The target is VapC2, a ribonuclease from the archaeon Methanocaldococcus jannaschii. Its site is a patch of largely hydrophobic helix surface, bordered by loops rich in lysine and arginine.

The target sequence: MRRLKMEENKIFFDSNILIYHLCGKVEAKKLIEKVENKEICGFINPIVISEVLFFYIRATTNKRHYDIKKHPEILKSLDLDIVFELFSIFQILDLNSEIVKISREIIKKYCLLPNDALICSTCKFYKINKICSFDDDFKRVDFLEIIEI

The starting binder, a nanobody: QVQLQESGGGLVQPGGSLRLSCAASGFTIGSAVMSWVRQAPGEGREWVSSIDGGDADAYYADSVKGRFTIARDNVKNTLYLLMDSLKSDDTAVYYCARLPLFPRLTSSSWGQGTQVTVSS

Computed backbone of the complex, before any changes:
Amino acid sequence: MRRLKMEENKIFFDSNILIYHLCGKVEAKKLIEKVENKEICGFINPIVISEVLFFYIRATTNKRHYDIKKHPEILKSLDLDIVFELFSIFQILDLNSEIVKISREIIKKYCLLPNDALICSTCKFYKINKICSFDDDFKRVDFLEIIEI
Amino acid sequence: QVQLQESGGGLVQPGGSLRLSCAASGFTIGSAVMSWVRQAPGEGREWVSSIDGGDADAYYADSVKGRFTIARDNVKNTLYLLMDSLKSDDTAVYYCARLPLFPRLTSSSWGQGTQVTVSS
Repeated sequence: MRRLKMEENKIFFDSNILIYHLCGKVEAKKLIEKVENKEICGFINPIVISEVLFFYIRATTNKRHYDIKKHPEILKSLDLDIVFELFSIFQILDLNSEIVKISREIIKKYCLLPNDALICSTCKFYKINKICSFDDDFKRVDFLEIIEI
Repeated sequence: QVQLQESGGGLVQPGGSLRLSCAASGFTIGSAVMSWVRQAPGEGREWVSSIDGGDADAYYADSVKGRFTIARDNVKNTLYLLMDSLKSDDTAVYYCARLPLFPRLTSSSWGQGTQVTVSS
């Protein structure tokens, strides 16, 4: 019997995986089920959470953020349980000042926009070498392996 | 009141093209995340595509990516699905929806649907 290595099952999840899951993409659903069943140790961070929450708020309120800023009380009626239950199956990694310092190098070395750079920097800080994403920009990052369905 | 009316379906040969329309009233389509969902006979509903009202990002099921294009016209308050390279597996009733398909949000408004039939 081969010994299972925990680091090989540790995968960081980009926002678009969770967004596609919420849209109903079957392949994303199957992948999220593996995290829920503990076949994969899945990680997210506050960048992913923020991006998914923005999508969720637009999807459930049917309002642009400008409209919500004019009438912020709309947020009081949101059912956040669904999306926070989704987050709860992942291990949530903190952002800290060291990750911010790393992101400066990551932006310049890999030509990534800030949110993607902070995601990569989180992976580097916590020594997570696998990322699941539908975004090809992460292919430029030589310390990350892109996990495809 | 919120209403969605799908149209543009029909009978088409494999490899053919169709454009589906969804006329919306009672809300502004550009403010919403809009979706196309389809249901083949004897099967459950399958998500096809979504378009985000914020930054206009479009999302596609693998089965249609590269063949289908979701679009909207905010002046006409109308959602579109441009379908190219149609296959028999695309045969289904197509619905547009204002809300994404979440378990707790399945009570979203649905139109009557429009039938797409791809047969040789």

Numbering runs sequentially along each chain, not by an antibody scheme. Every structure and outcome here is computed, and none is measured.

At the outset, the nanobody's CDR1 lies against target F55, R58, A59, N62 and K63. CDR2 pairs with target R58 and, together with framework W47, covers the target's Y20 and C23. CDR3 reaches target L22, I82 and E85. Each mutant is made from the best design so far, the baseline, and compared with it.

We begin with L101P, at a CDR3 leucine that only grazes target L22 and C23. By the model, this mutant is less likely to bind, and it has no reliable pose. Proline restricts the backbone and removes its amide hydrogen, either of which may disturb the loop.

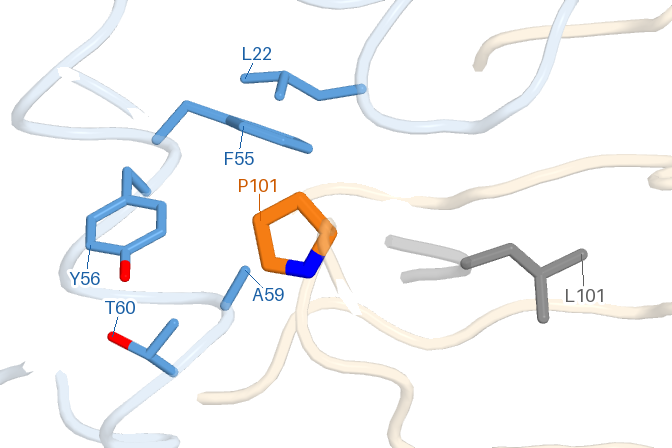
L101P near target L22, F55 and Y56, with the old binder laid onto the new pose, the old side chain gray, the new one orange and target residues blue. Each close-up shows one of several predicted models, with close polar atoms joined by dashes; the text counts only contacts that most of the models share.

In D52W/R98L, the CDR2 aspartate being replaced forms a salt bridge with target R58, and the CDR3 arginine rests on target N62. Binding becomes far less likely in the model, which cannot place the nanobody with confidence. Losing the charge pair is a plausible cause, though the two changes cannot be separated.

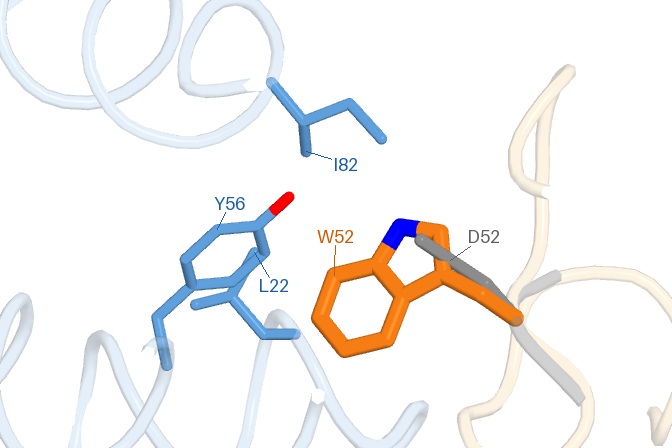
D52W with target L22, Y56 and I82, the old binder laid onto the new pose.

V33I adds one carbon to a CDR1 valine nestled against target F55, R58 and A59. The model rates it less likely to bind. No dependable pose emerges, so we can only guess that isoleucine's shape fits this spot poorly.

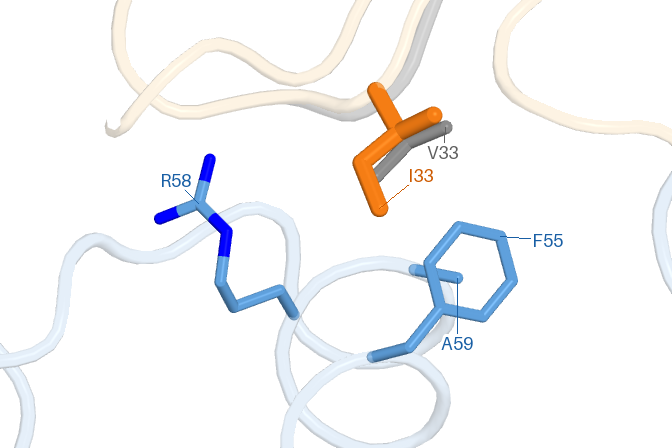
V33I beside target F55, R58 and A59.

S31D/V33F/G54E/L101P touches all three loops. Binder S31 leans on target K63 and V33 on the target's F55 patch, while G54 and L101 only brush target R58 and L22/C23, respectively. This combination is predicted to be less likely to bind, with no settled pose. It includes the proline that hurt on its own, so it says little about the other changes.

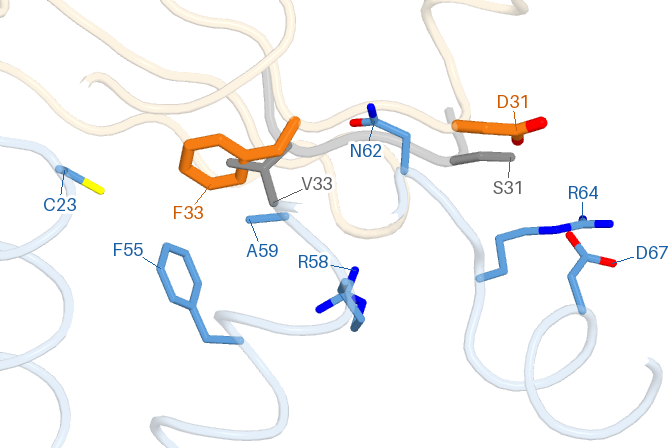
V33F and S31D among target F55, R58, N62 and R64.

Next comes G30D/A32S/L99G/S108E. In CDR1, A32 sits against target N62; in CDR3, L99 skims target A59. Binder G30 and S108 have no lasting contact. The model finds this mutant slightly more likely to bind, and it becomes the baseline. The new D30 forms a salt bridge with target R64, and S32 adds a hydrogen bond to target N62, while G99 and E108 contribute little directly. Elsewhere, binder W47 and L101 hydrogen bond to the backbone of target C23, and binder P100 meets target F55. The polar CDR1 contacts may explain the gain, but no change is isolated.

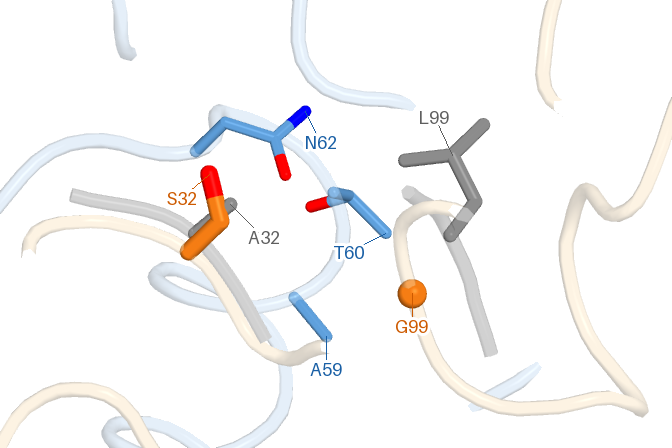
L99G and A32S near target A59, T60 and N62.

Now take S31D/L101A. Binder S31 hydrogen bonds to the backbone of target N62 and lies against K63 and R64; binder L101 pairs backbones with target C23 and touches G24. The predicted likelihood of binding is about the same, so the baseline stays. D31 forms a salt bridge with target R64, and A101 keeps the backbone bond. This looks like an even trade of polar contacts, with little need for the leucine side chain.

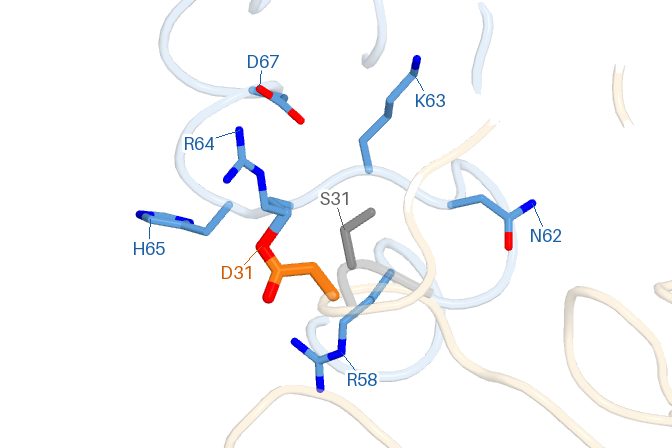
S31D with target N62, K63, R64 and D67.

S31D/L101G replaces the same two residues, facing the target's N62 loop and C23, but puts glycine at 101. This version is less likely to bind, by the model, and its pose is uncertain. Only a methyl group separates it from the previous mutant, suggesting that glycine leaves CDR3 too flexible in this particular background.

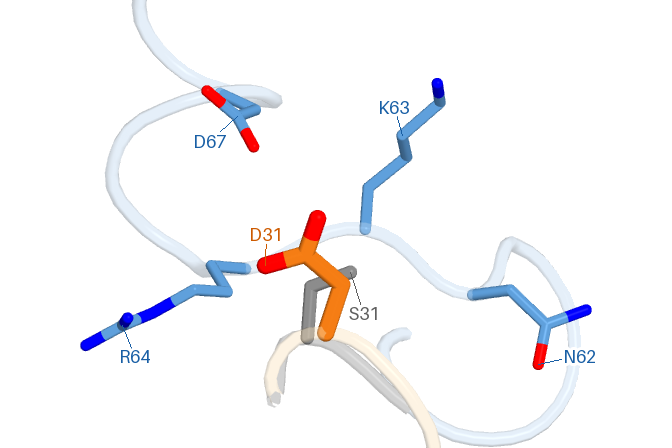
S31D beside target N62, K63 and R64.

P100L/F102G alters a CDR3 proline lying on target F55 and A59, and a phenylalanine that holds target L22 through both side chain and backbone. The model judges binding less likely. L100 spreads onto target L22 and Y56, and G102 keeps its backbone bond, but the ring's packing is gone, as is binder L101's bond to target C23. The added contact at 100 apparently cannot repay those losses.

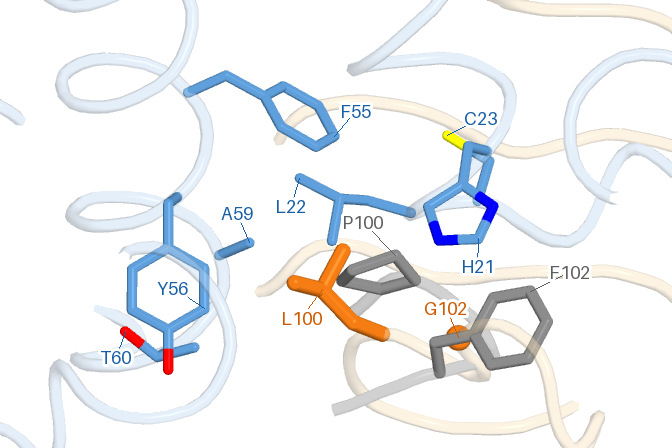
P100L and F102G among target L22, F55, Y56 and A59.

Further along CDR3 is P103G/R104G. The proline rests on target Y56, and the arginine now only grazes target D79 and I82. Binding is about as likely as before in the model, and the changes are not kept. G103 pairs backbones with target C23, whereas binder W47 loses its bond there; G104 makes no steady contact. The loop seems to rearrange without net benefit.

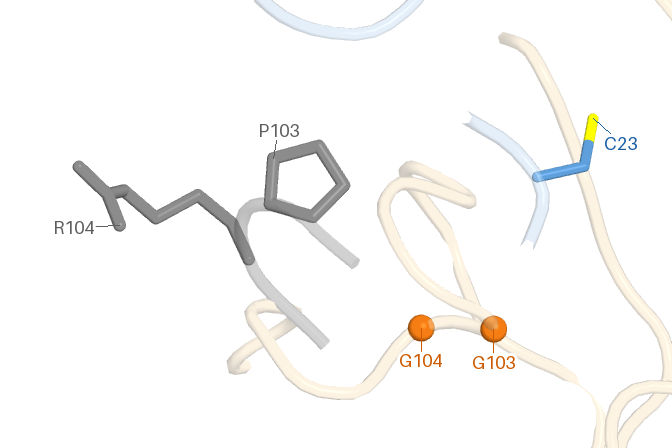
P103G and R104G near target C23, the old binder laid onto the new pose.

R98Y/R104L replaces two CDR3 arginines, the first against target N62 and the second at the edge of target D79 and I82. The model sees no real difference in the chance of binding, so the baseline holds. Y98 still lies on target N62, and L104 finds no stable partner. Neither positive charge appears essential.

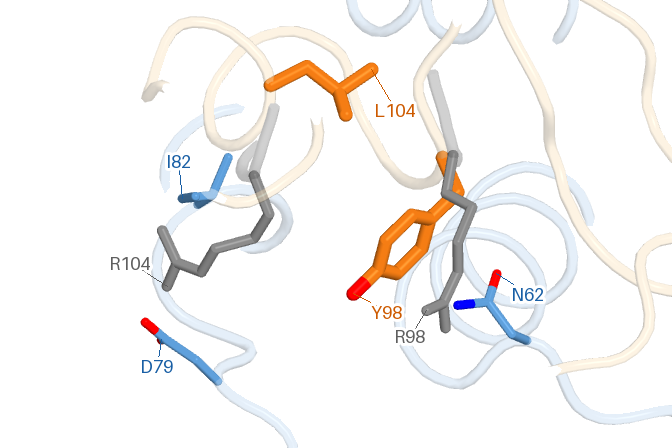
R98Y and R104L with target N62, D79 and I82.

Consider S32Q/G54Y/Y59V/P100F. Binder S32 hydrogen bonds to target N62, G54 skims target R58, Y59 covers target I19, Y20 and C23, and P100 meets target F55 and A59. The mutant comes out far less likely to bind, and the model offers no trustworthy pose. Three side chains grow while a broad aromatic contact shrinks, so crowding, lost packing or both could be responsible.

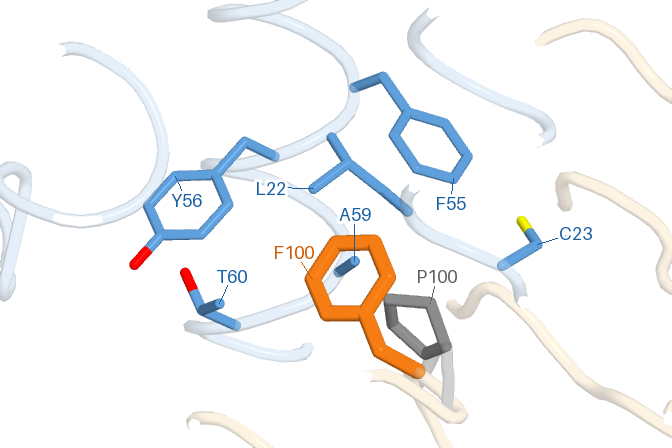
P100F among target L22, F55, Y56 and A59.

V33F/G53N changes the CDR1 valine on target F55 and A59, along with a CDR2 glycine that has no steady contact. By the model, this pair is more likely to bind, and both changes enter the baseline. F33 lies on the same hydrophobic patch, and its backbone hydrogen bonds to target N62, though binder S32 loses its bond there. N53 settles against target R58 and bonds to the backbone of R58 and K63. A ring on the helix and an amide beside exposed backbone both make chemical sense, and either could carry the gain.

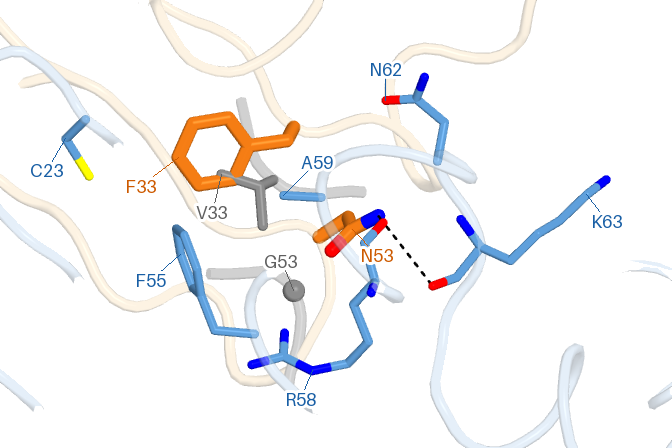
V33F and G53N with target F55, R58, A59, N62 and K63.

P100I/L101G returns to CDR3, where the proline now rests on target A59 and the leucine brushes target L22 through G24. The predicted chance of binding hardly moves, and the baseline is unchanged. I100 extends to target L22 and F55, and G101 pairs backbones with target C23, but binder N53 loses its bond to target K63. Glycine at 101 is tolerated here, perhaps because its neighbor or the altered CDR1 and CDR2 steady the interface.

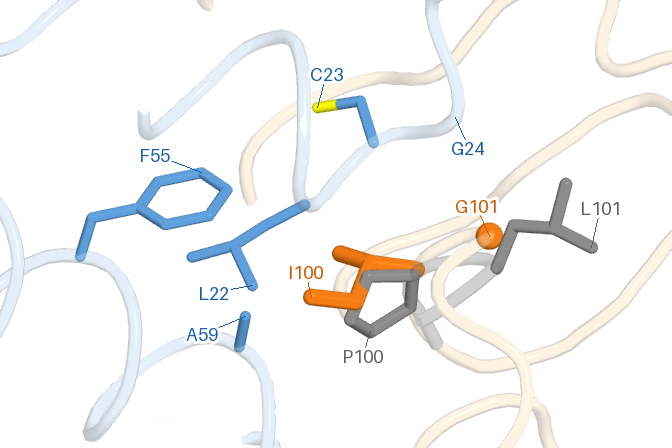
P100I and L101G near target L22, C23, F55 and A59.

G54E gives a side chain to the CDR2 glycine that just reaches target R58. Binding is more likely, according to the model, and this mutant is the new baseline. E54 lies along target R58 and H65 and hydrogen bonds to the H65 backbone, while the backbones of binder D30 and N53 gain bonds to target R64. Glutamate probably suits this basic region through both reach and charge, although it shows no salt bridge. Recall that the same change appeared earlier in a losing combination, which could not reveal its individual worth.

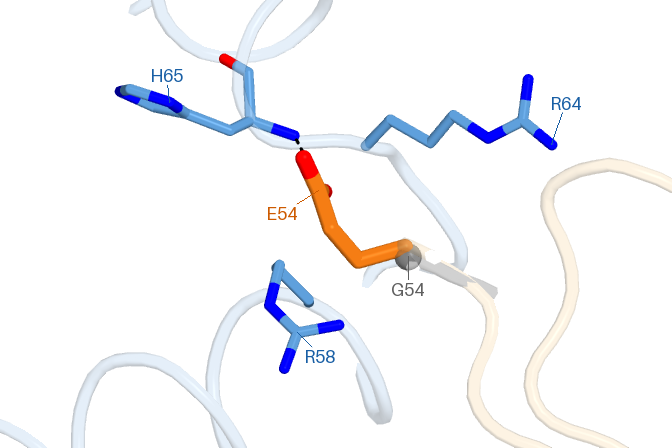
G54E beside target R58, R64 and H65.

F102V shrinks the CDR3 ring that now contacts target H21, L22 and I82. The model makes this mutant less likely to bind. Valine retains target H21 and L22, including the backbone bond, but falls short of I82. That suggests the size and reach of this hydrophobic side chain matter.

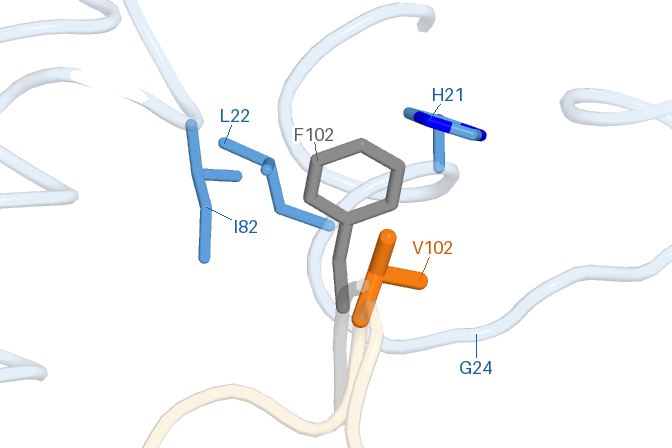
F102V with target H21, L22 and I82.

N53K/F102L replaces that same ring and the CDR2 asparagine bonded to target R58 and R64. The result is about equally likely to bind in the model, and is not carried forward. K53 hydrogen bonds to the backbone of target R58, T61 and K63. Meanwhile, L102 touches only target L22, and binder D30 loses its salt bridge. Gains around 53 may offset losses elsewhere, so we cannot call leucine a free substitute.

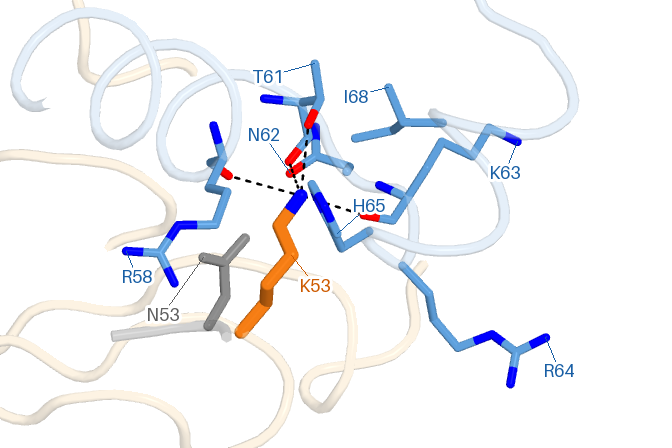
N53K among target R58, T61, K63 and R64.

In D30S/S31D/P100I/L101A, the old D30 pairs with target R64, S31 grazes target N62 and K63, P100 rests on target A59, and L101 bonds to the backbone of target L22. Predicted binding is no more or less likely, leaving the baseline in place. D31 takes over the salt bridge, though close to the like charge of target D67. I100 adds packing on target L22 and Y56, A101 makes only light contact, and binder N53 loosens its hold on target R58. These exchanges seem to cancel.

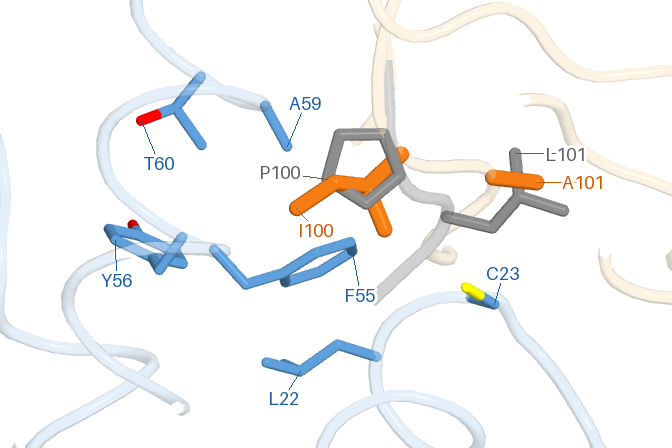
P100I and L101A near target L22, C23, Y56 and A59.

D52E/N53D/A58L/F102V acts mostly on CDR2, where D52 and N53 hold target R58 and A58 skims target Y20; it also replaces the ring on target H21, L22 and I82. The model considers it less likely to bind. E52 and D53 both form salt bridges with target R58, but L58 has no steady partner, V102 misses target I82, and binder D30 lets go of target R64. Since F102V hurt alone, it may account for the decline, and the added charge does not rescue it.

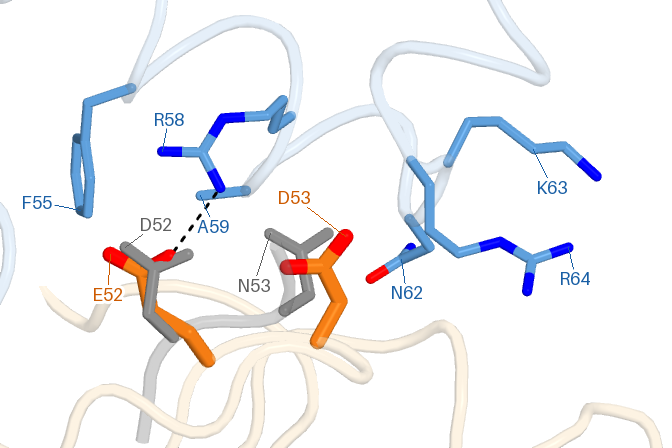
N53D and D52E with target R58, N62, K63 and R64.

The best design overall therefore carries G30D/A32S/V33F/G53N/G54E/L99G/S108E. By the model it is far more likely to bind than the starting nanobody, although confidence in its predicted interface is only moderate.

Its sequence: QVQLQESGGGLVQPGGSLRLSCAASGFTIDSSFMSWVRQAPGEGREWVSSIDNEDADAYYADSVKGRFTIARDNVKNTLYLLMDSLKSDDTAVYYCARGPLFPRLTSESWGQGTQVTVSS

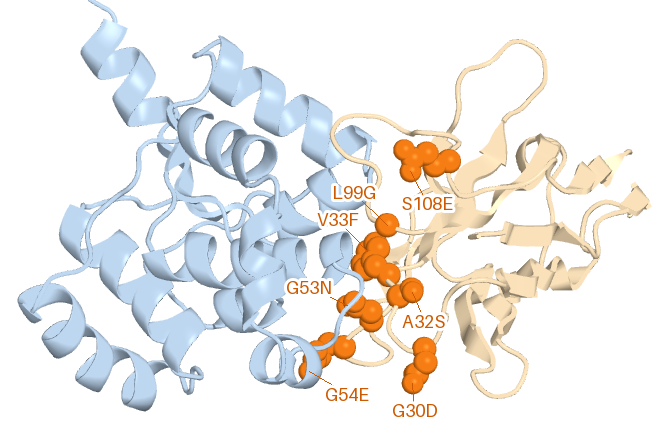
The whole final complex, with the target pale blue, the binder pale orange and side chains that differ from the start as orange spheres.

So what does this target want? Along its basic stretch from R58 to H65, the predictions favor acidic and hydrogen-bonding partners: an acid at binder position 30 or 31 for target R64, binder D52 for target R58, a hydrogen-bond donor at 53, and glutamate at 54 reaching target H65. On the hydrophobic surface they favor aromatic side chains, with binder F33 on target F55 and A59, binder W47 and Y59 around target Y20 and C23, and binder F102 spanning target H21, L22 and I82. Of these, only E54 and F102 are supported by single changes; the rest are inferred from combinations or contacts.

Binder positions 98, 103 and 104 appear more forgiving, and 101 seems to work mainly through its backbone. The predictions argue against proline at 101, isoleucine at 33 and a small residue at 102. They also call for caution with glycine at 101, and with combinations that add bulk while removing the charge at 52 or the ring at 59.